The target is RelE, the toxin of an addiction module (a toxin-antitoxin pair), from a member of the Puniceicoccales. Toxins of this family are best known for cutting messenger RNA on the ribosome. The sequence used may be one domain of the protein.

Target sequence: MFTIYYDGEAETLIEELSAKARAEELNRDEKDLYRKIRKALQYLETNPRHPGLSSHEIDVLTEKYGVRIWESYLENKKAGARRMFWIYGPETKEITIVGIEKHPEPGRGFARVKLATKAIKRANDNQKRPKK

The site considered here combines helix, strand and loop. Helical residues E11, I14, E15, S18, Y34, I37, R38, L41, Q42 and E45 lie beside strand residues T3, I4, Y5 and Y6, with M1 and F2 in a loop. It is a mixed surface: greasy patches from isoleucine, leucine and tyrosine, negative charge from three glutamates, and positive charge from R38.

The binder is a nanobody, a single antibody domain that usually recognizes its target through three variable loops, CDR1, CDR2 and CDR3. Its residues are numbered straight along the chain, not by an antibody scheme.

Starting nanobody: QVQLQESGGGLVQAGGSLRLSCAASGRINYRYMMGWFRQAPGKEREFVAAVRGLPEMTYNADSVKGRFTISRDNAKNTVSLQMNSLKPEDTAVYYCAAARRTSYKPEDYDYWGQGTQVTVSS

Predicted complex (target, then binder):
Amino acid sequence: MFTIYYDGEAETLIEELSAKARAEELNRDEKDLYRKIRKALQYLETNPRHPGLSSHEIDVLTEKYGVRIWESYLENKKAGARRMFWIYGPETKEITIVGIEKHPEPGRGFARVKLATKAIKRANDNQKRPKK
Amino acid sequence: QVQLQESGGGLVQAGGSLRLSCAASGRINYRYMMGWFRQAPGKEREFVAAVRGLPEMTYNADSVKGRFTISRDNAKNTVSLQMNSLKPEDTAVYYCAAARRTSYKPEDYDYWGQGTQVTVSS
Repeated sequence: MFTIYYDGEAETLIEELSAKARAEELNRDEKDLYRKIRKALQYLETNPRHPGLSSHEIDVLTEKYGVRIWESYLENKKAGARRMFWIYGPETKEITIVGIEKHPEPGRGFARVKLATKAIKRANDNQKRPKK
Repeated sequence: QVQLQESGGGLVQAGGSLRLSCAASGRINYRYMMGWFRQAPGKEREFVAAVRGLPEMTYNADSVKGRFTISRDNAKNTVSLQMNSLKPEDTAVYYCAAARRTSYKPEDYDYWGQGTQVTVSS
């Protein structure tokens, strides 16, 4: 089982949705997003290759950020489907969520994707360490 | 300073039930994963159950799945473990613990209670 971490705006979104859930203040769209995020996280913790995630490594983002960047879908894979971006690490048996799309956005590629970098930088540093 | 305080341990017959409680200080907030570990004599401390705060999700060790239920009351800053269908193998010292991240390894937990004894007689 993987330990899940959140970085940057992904962490902020999870915190906001969780606070609203506790206060029973989620609207219909927020309830849907929260449910889908929790389901995706459950899959990631147990099997990042679960068919329901449609997980893929994104070569252009991997090249840009210097670590392997994975994409999973929060819903059925179709035009506008919201994506979640994550990495293995920074340590063994860890996964860090580095981006979550809050709204459907058709016609997108990866050029405007901006990911949180704190965990990515740490994962890069770990790749350069000699093992002891 | 005591950050976690357990209660509810004791002696119970096999097949019986107990409810453990853990009160957390305000420093241990909703972002913490809170849970229970147990240690039987001569054994390593093992994960039992936990509830993650972000998002709120529960976890159970396979050995207790379906028998133990973890719950969390954020208003009271407490976590509880309802233990049903208890077996002699559940006999152990039960420790409440808290971590800033999702983990089932004891070394990742920053705060620990003093432990409460649970004894299940045959």

Everything said here about structure and binding was computed; none of it was measured at the bench. The starting nanobody was the first baseline, and each variant was compared with the best design so far. The model could not place this first baseline reliably on the target, so what its residues touched is unknown.

## Variant 1: R52->S

R52 sits in CDR2. The mutation replaced a long, positively charged side chain with a short, neutral, polar one. What R52 touched in the baseline could not be said, since its placement was uncertain.

Computed binding went down, and the baseline stayed as it was. S52 had no reliable placement either. Loss of positive charge and reach beside a surface containing glutamates may have contributed, but no contact confirms it.

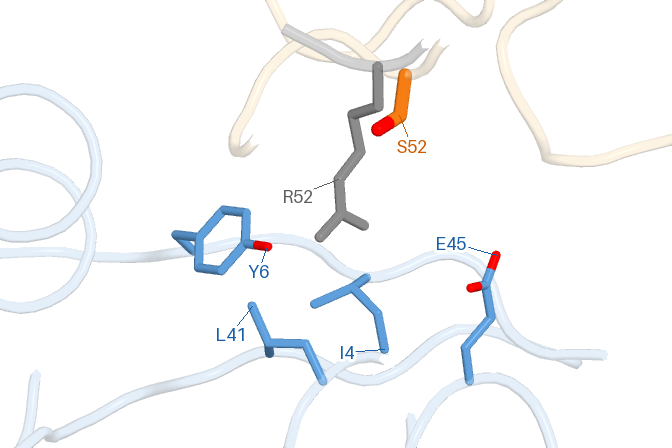
Close-up of R52->S, with the old side chain in gray, the new one in orange, and target residues I4, Y6, L41 and E45 in blue. The close-ups each come from a single predicted structure, whose polar contacts are dashed; the text goes by what most predictions agree on, which may be fewer bonds.

## Variant 2: L54->R

L54, also in CDR2, is a medium-sized greasy residue whose partners in the baseline were unresolved. Arginine is longer and carries a positive charge, which could meet a glutamate but is costly to bury among nonpolar groups.

This variant was expected to be a weaker binder, so the baseline was kept. The model again gave no dependable pose for R54. One possible reason is the loss of a nonpolar side chain where the loop needed one.

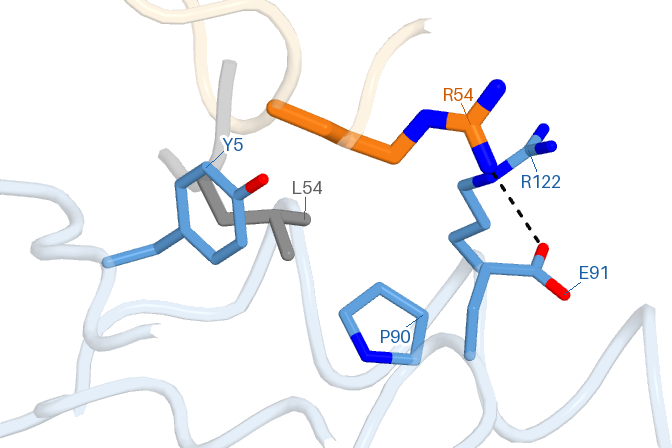
Close-up of L54->R near target residues Y5, P90, E91 and R122, with the old binder laid onto the new pose.

## Variant 3: R31->Y/S103->R

Two loops changed together. In CDR1, R31 gave way to an aromatic, uncharged tyrosine; in CDR3, the small S103 became a bulky, charged arginine. Neither old residue had a partner that could be named with confidence.

Together, the mutations were expected to reduce affinity, and the baseline held. The new side chains could not be placed reliably. Positive charge was removed at one position and added at another, so the pair cannot show which change did the harm.

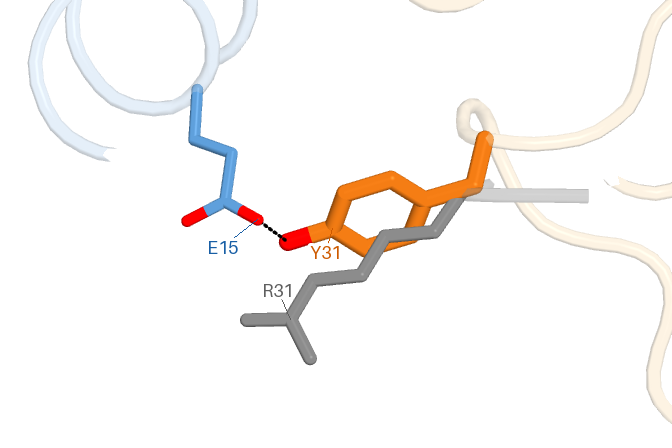
Close-up of R31->Y near target residue E15.

## Variant 4: E56->W

E56 lies in the middle of CDR2, its baseline contacts unknown. Tryptophan replaced its negative charge with the largest aromatic side chain.

Computed binding fell, and the mutation was not carried forward. W56 had no trustworthy pose. The lost negative charge may have mattered on a surface that includes arginine, though the bulk of tryptophan is an equally plausible cause.

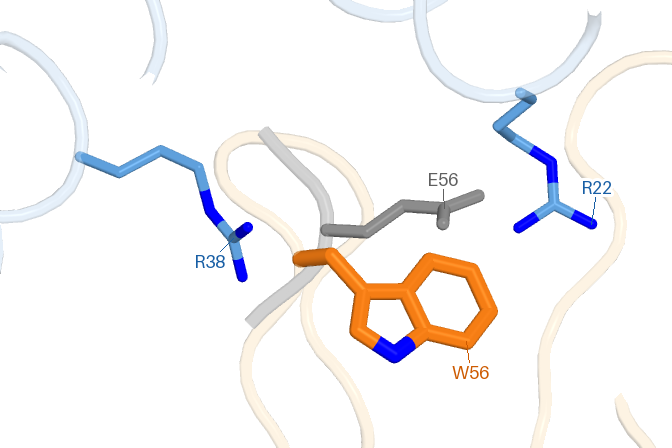
Close-up of E56->W near target residues R22 and R38.

## Variant 5: T102->P/Y104->R

Both mutations fell in CDR3. T102, small and polar, became the rigid residue proline, while the aromatic Y104 became a charged arginine. The baseline gave no secure view of what either had touched.

The predicted affinity was essentially unchanged, and the baseline was retained. With P102 and R104 still unplaced, the contacts cannot explain the result. The two changes may each have mattered little, or their effects may have cancelled.

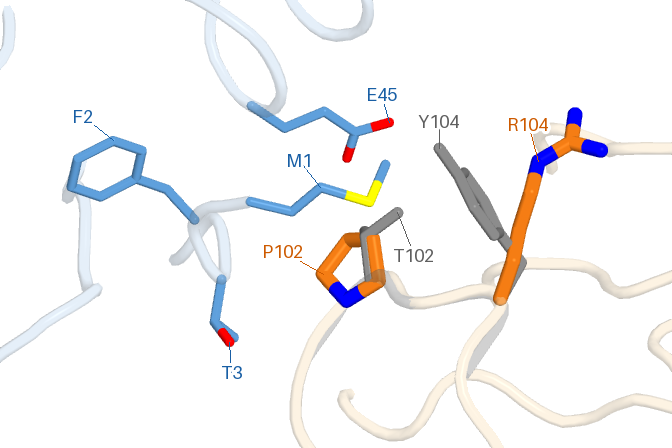
Close-up of T102->P/Y104->R near target residues M1, F2, T3 and E45, with the old binder laid onto the new pose.

## Variant 6: Y59->L

Y59 stands at the far end of CDR2. Its side chain offers both an aromatic ring and a hydroxyl group; leucine keeps the greasy character but has neither. The partners of Y59 were not yet known.

The leucine variant was expected to be a weaker binder, leaving the baseline in place. L59 had no reliable pose. The missing ring or hydroxyl is a reasonable suspect, but this single mutation removed both at once.

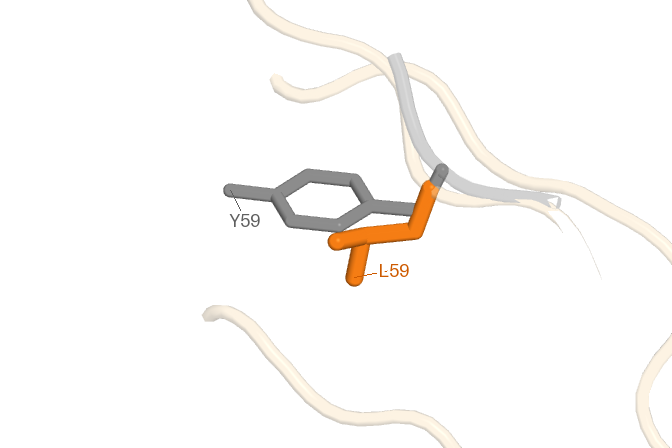
Close-up of Y59->L, with the old binder laid onto the new pose and no target residue close enough to be drawn.

## Variant 7: M57->K

M57, another CDR2 residue, has a long, flexible, nonpolar side chain. Lysine is similar in length but ends in a positive charge. No baseline contact could be assigned to M57.

The mutation was expected to reduce affinity, and the baseline did not change. K57 could not be placed with confidence. Since the two side chains are alike in length, the added charge is the likelier problem.

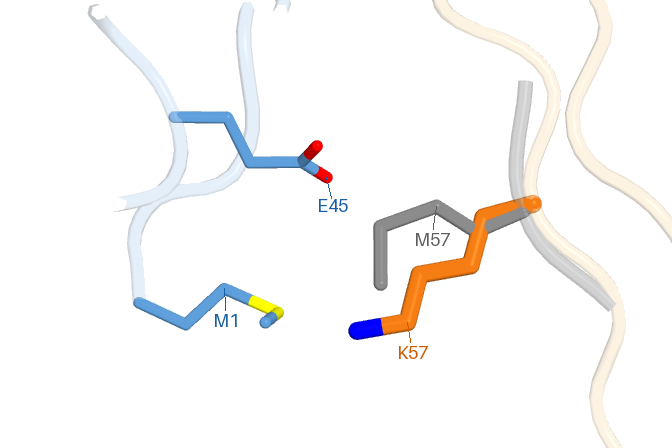
Close-up of M57->K near target residues M1 and E45, with the old binder laid onto the new pose.

## Variant 8: G53->R/E56->H

This variant altered two CDR2 positions. G53, which has no side chain, became a large, charged arginine, and the acidic E56 became histidine. What the old residues had met on the target was unclear.

Computed binding went down, so neither mutation was kept. No dependable pose emerged. The pair removed a negative charge and added a positive one, which may suit a surface bearing arginines poorly, but the two effects cannot be separated.

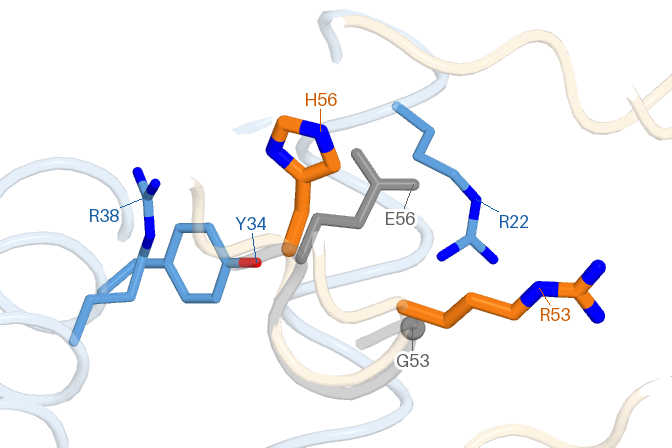
Close-up of G53->R/E56->H near target residues R22, Y34 and R38.

## Variant 9: P55->Y

P55 is a compact, rigid residue near the tip of CDR2, with unresolved contacts in the baseline. Tyrosine is much larger, aromatic, and able to form hydrogen bonds.

The model again expected weaker binding, and the baseline survived. Y55 gained no confident placement. Its size may have been hard to accommodate, although the model shows no contact that settles the matter.

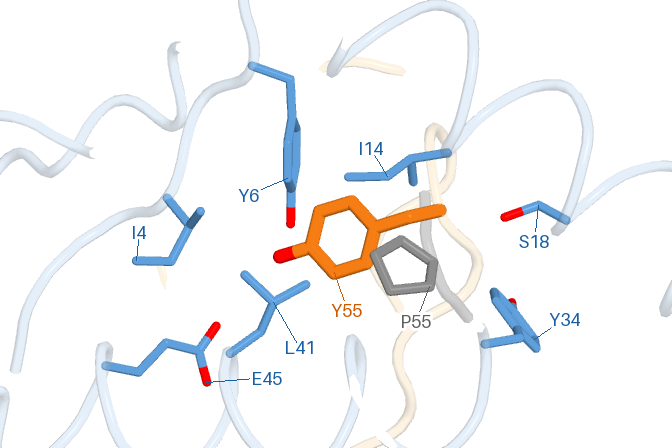
Close-up of P55->Y near target residues I4, Y6, I14, S18, Y34, L41 and E45.

## Variant 10: L54->I

Position 54 changed again, this time conservatively. Leucine and isoleucine are equally greasy and equal in atom count; they differ in where the side chain branches. The contacts of L54 remained unknown.

Computed binding went up, and this variant became the new baseline. I54 now had a confident placement, packed against E15 on a target helix. The gain probably reflects a better fit of shape, since charge and polarity did not change.

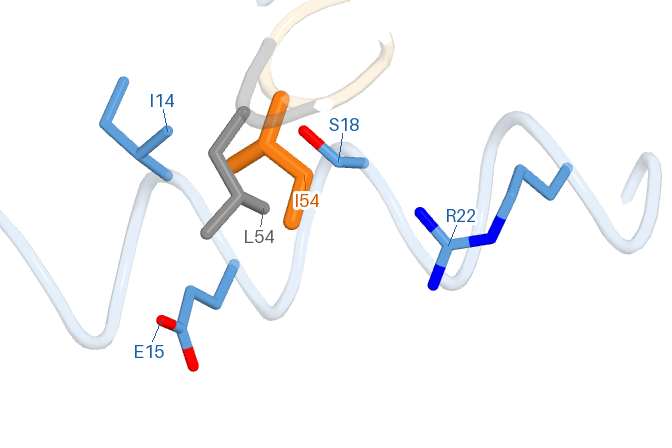
Close-up of L54->I near target residues I14, E15, S18 and R22.

## Variant 11: P55->I

In the new baseline, P55 could be seen packing against Y34, R38 and L41. Isoleucine is also nonpolar, but it is bulkier and lacks the ring that makes proline rigid.

The mutation was expected to reduce affinity greatly, and the baseline stood. The confident pose was lost, so I55 had no contacts to report. Altered loop flexibility is one possible cause, but the contacts do not establish it.

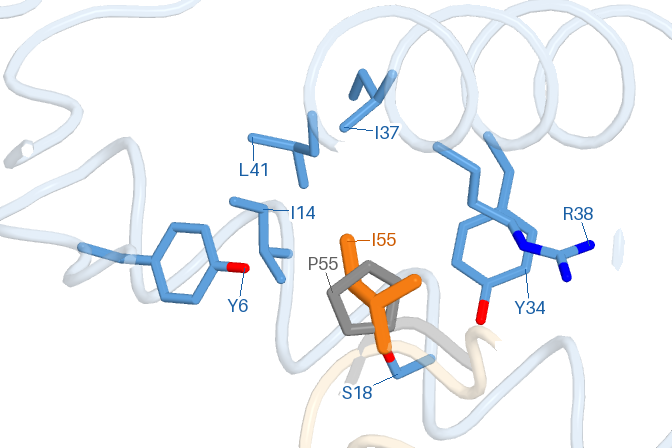
Close-up of P55->I near target residues Y6, I14, S18, Y34, I37, R38 and L41.

## Variant 12: Y30->L/Y59->Q

Y30, in CDR1, packed against R22 of the target. Y59, in CDR2, packed against M1 and E45 and hydrogen-bonded to E45. The variant put leucine at 30 and glutamine at 59, removing two aromatic rings.

Computed binding went down, and the baseline was unchanged. L30 still packed against R22. Q59 kept a hydrogen bond to E45 and added packing and a backbone-directed hydrogen bond at Q42, but lost the packing on M1 and E45. Elsewhere, P55 gained contacts with Y6 and I14, the backbone of T58 hydrogen-bonded to Q42, and T102 left M1. Losing aromatic surface may have outweighed these gains, though the shares of the two mutations are unknown.

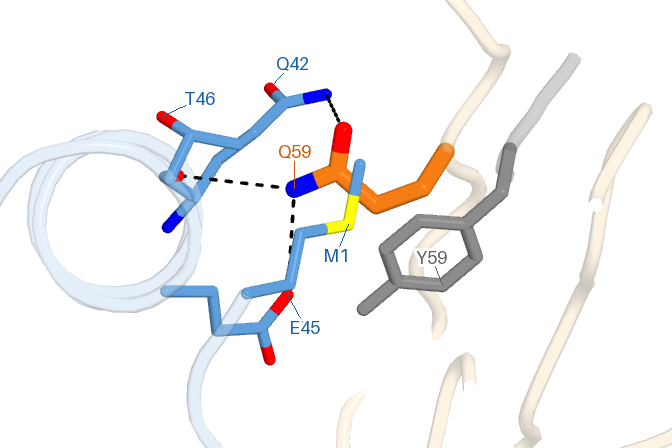
Close-up of Y59->Q near target residues M1, Q42, E45 and T46.

## Variant 13: G53->N

G53 made only marginal contact with S18, R22 and Y34. Asparagine gave this CDR2 position a small polar side chain.

The predicted affinity held level, and the baseline was kept. The backbone of N53 formed a hydrogen bond to S18, while T102 in CDR3 lost its packing on M1. The gain and the loss may have offset each other. The new bond came from the backbone, so it is not direct evidence for the asparagine side chain.

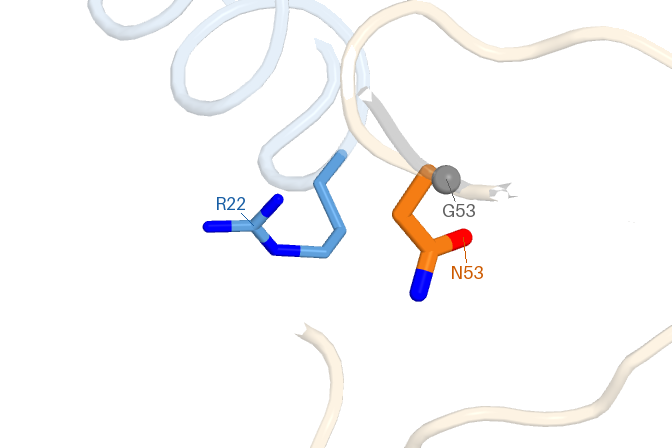
Close-up of G53->N near target residue R22.

## Variant 14: M57->Y/R101->T

M57 packed against R38, L41 and Q42, while R101 in CDR3 packed against T3. Here M57 became the larger, aromatic tyrosine, and R101 became the much shorter threonine.

This variant was expected to be a far weaker binder, so the baseline remained. Neither new residue had a reliable pose. Replacing a flexible side chain with a rigid ring and shortening R101 could each have hurt; the pair does not tell them apart.

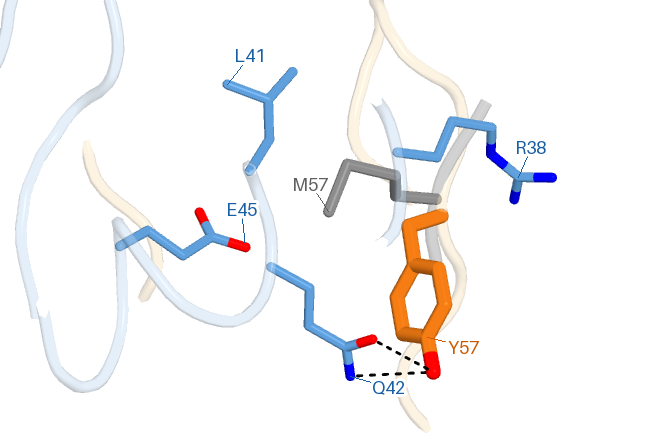
Close-up of M57->Y near target residues R38, L41, Q42 and E45.

## Variant 15: P55->I/Y104->M

The isoleucine at 55 returned, now joined by a change in CDR3. P55 packed against Y34, R38 and L41, and Y104 packed against M1. Methionine at 104 is nonpolar and flexible, without the ring or hydroxyl of tyrosine.

Computed binding went up, and the double variant became the new baseline. I55 packed against I14, Y34, I37 and R38, while M104 only grazed M1. Y30 moved from R22 to pack on Y6 and hydrogen-bond to E11. R31 packed on Y5 but lost its salt bridge with E15, and R52 lost one with E45. The greasy contacts of I55 plausibly helped, but isoleucine alone had done badly, so the gain belongs to the pair. The slight contact of M104 does not explain why the combination worked.

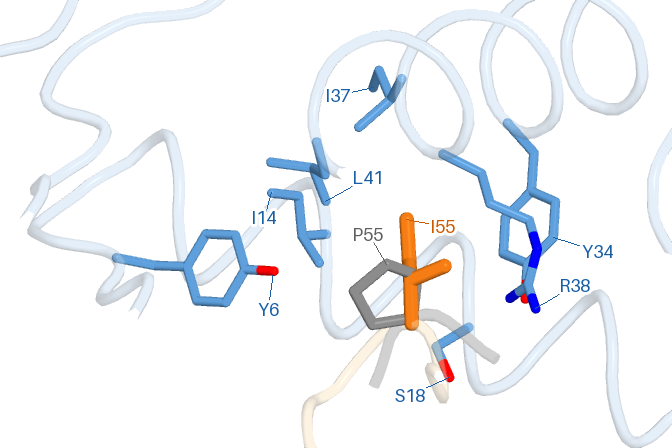
Close-up of P55->I near target residues Y6, I14, S18, Y34, I37, R38 and L41.

## Variant 16: T58->W

T58, late in CDR2, had no steady contact with the target. The mutation replaced this small polar residue with a large aromatic tryptophan.

The variant was expected to enhance affinity, and it became the baseline in turn. W58 packed against R38, while M57 gave up its own packing there. Y30 exchanged its hydrogen bond with E11 for one to the backbone of Y6. The likely benefit is the broad aromatic surface, which can pack well against a long, positively charged arginine.

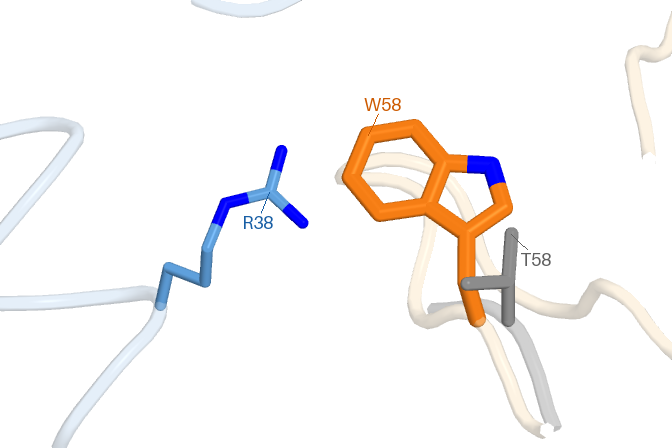
Close-up of T58->W near target residue R38.

## The best design

The T58->W variant was the best overall, with predicted binding far better than that of the starting nanobody. It carried L54->I, P55->I, T58->W and Y104->M.

Final nanobody: QVQLQESGGGLVQAGGSLRLSCAASGRINYRYMMGWFRQAPGKEREFVAAVRGIIEMWYNADSVKGRFTISRDNAKNTVSLQMNSLKPEDTAVYYCAAARRTSMKPEDYDYWGQGTQVTVSS

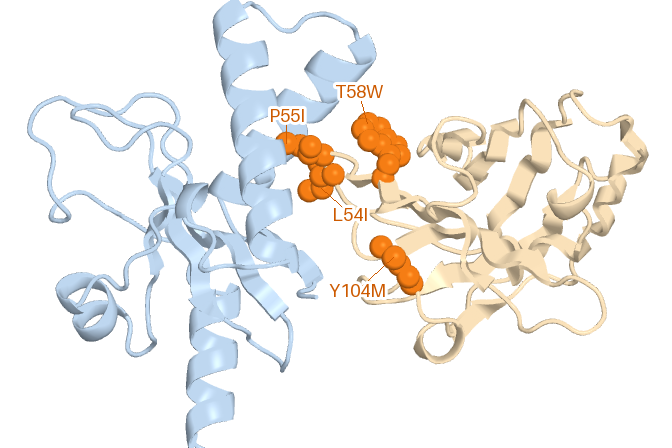
The whole final complex, with the target in pale blue, the binder in pale orange, and the side chains that differ from the start as orange spheres.

## What this target wants from a binder

The predictions favor an interface centered on CDR2, with support from CDR1 and CDR3. At 54 and 55, they favor compact, branched, greasy side chains: I54 packs on Y6, I14 and E15, and I55 on I14, Y34, I37 and R38. Arginine at 54 and tyrosine at 55 scored worse in the starting design. I55 carries a caution, because it helped only alongside Y104->M.

At 58, a large aromatic is favored against R38. At 59, tyrosine is the safest choice, packing on and hydrogen-bonding to E45; leucine did worse, as did glutamine when paired with a change at 30. At 57, methionine, which packs on Q42, is preferred to lysine, and probably to tyrosine, though that was tested only together with R101->T.

Arginine at 52 is favored over serine, and in the final model it hydrogen-bonds to the backbone of I4. Glutamate at 56 also looks worth keeping, although its final contact with R38 comes from its backbone. Position 53 tolerated asparagine.

In CDR1, Y30 packs on Y5 and Y6, and R31 packs on Y5. In CDR3, the backbones of R100 and T102 hydrogen-bond to Y5 and T3, and T102 also packs on M1. The evidence on side chains is thinner in these loops, since most changes there were made in pairs.

The predictions therefore favor greasy side chains over the I14 and I37 patch, an aromatic against R38, and a tyrosine beside E45. They advise against placing new positive charge at 54 or 57, and against judging position 55 without regard to CDR3.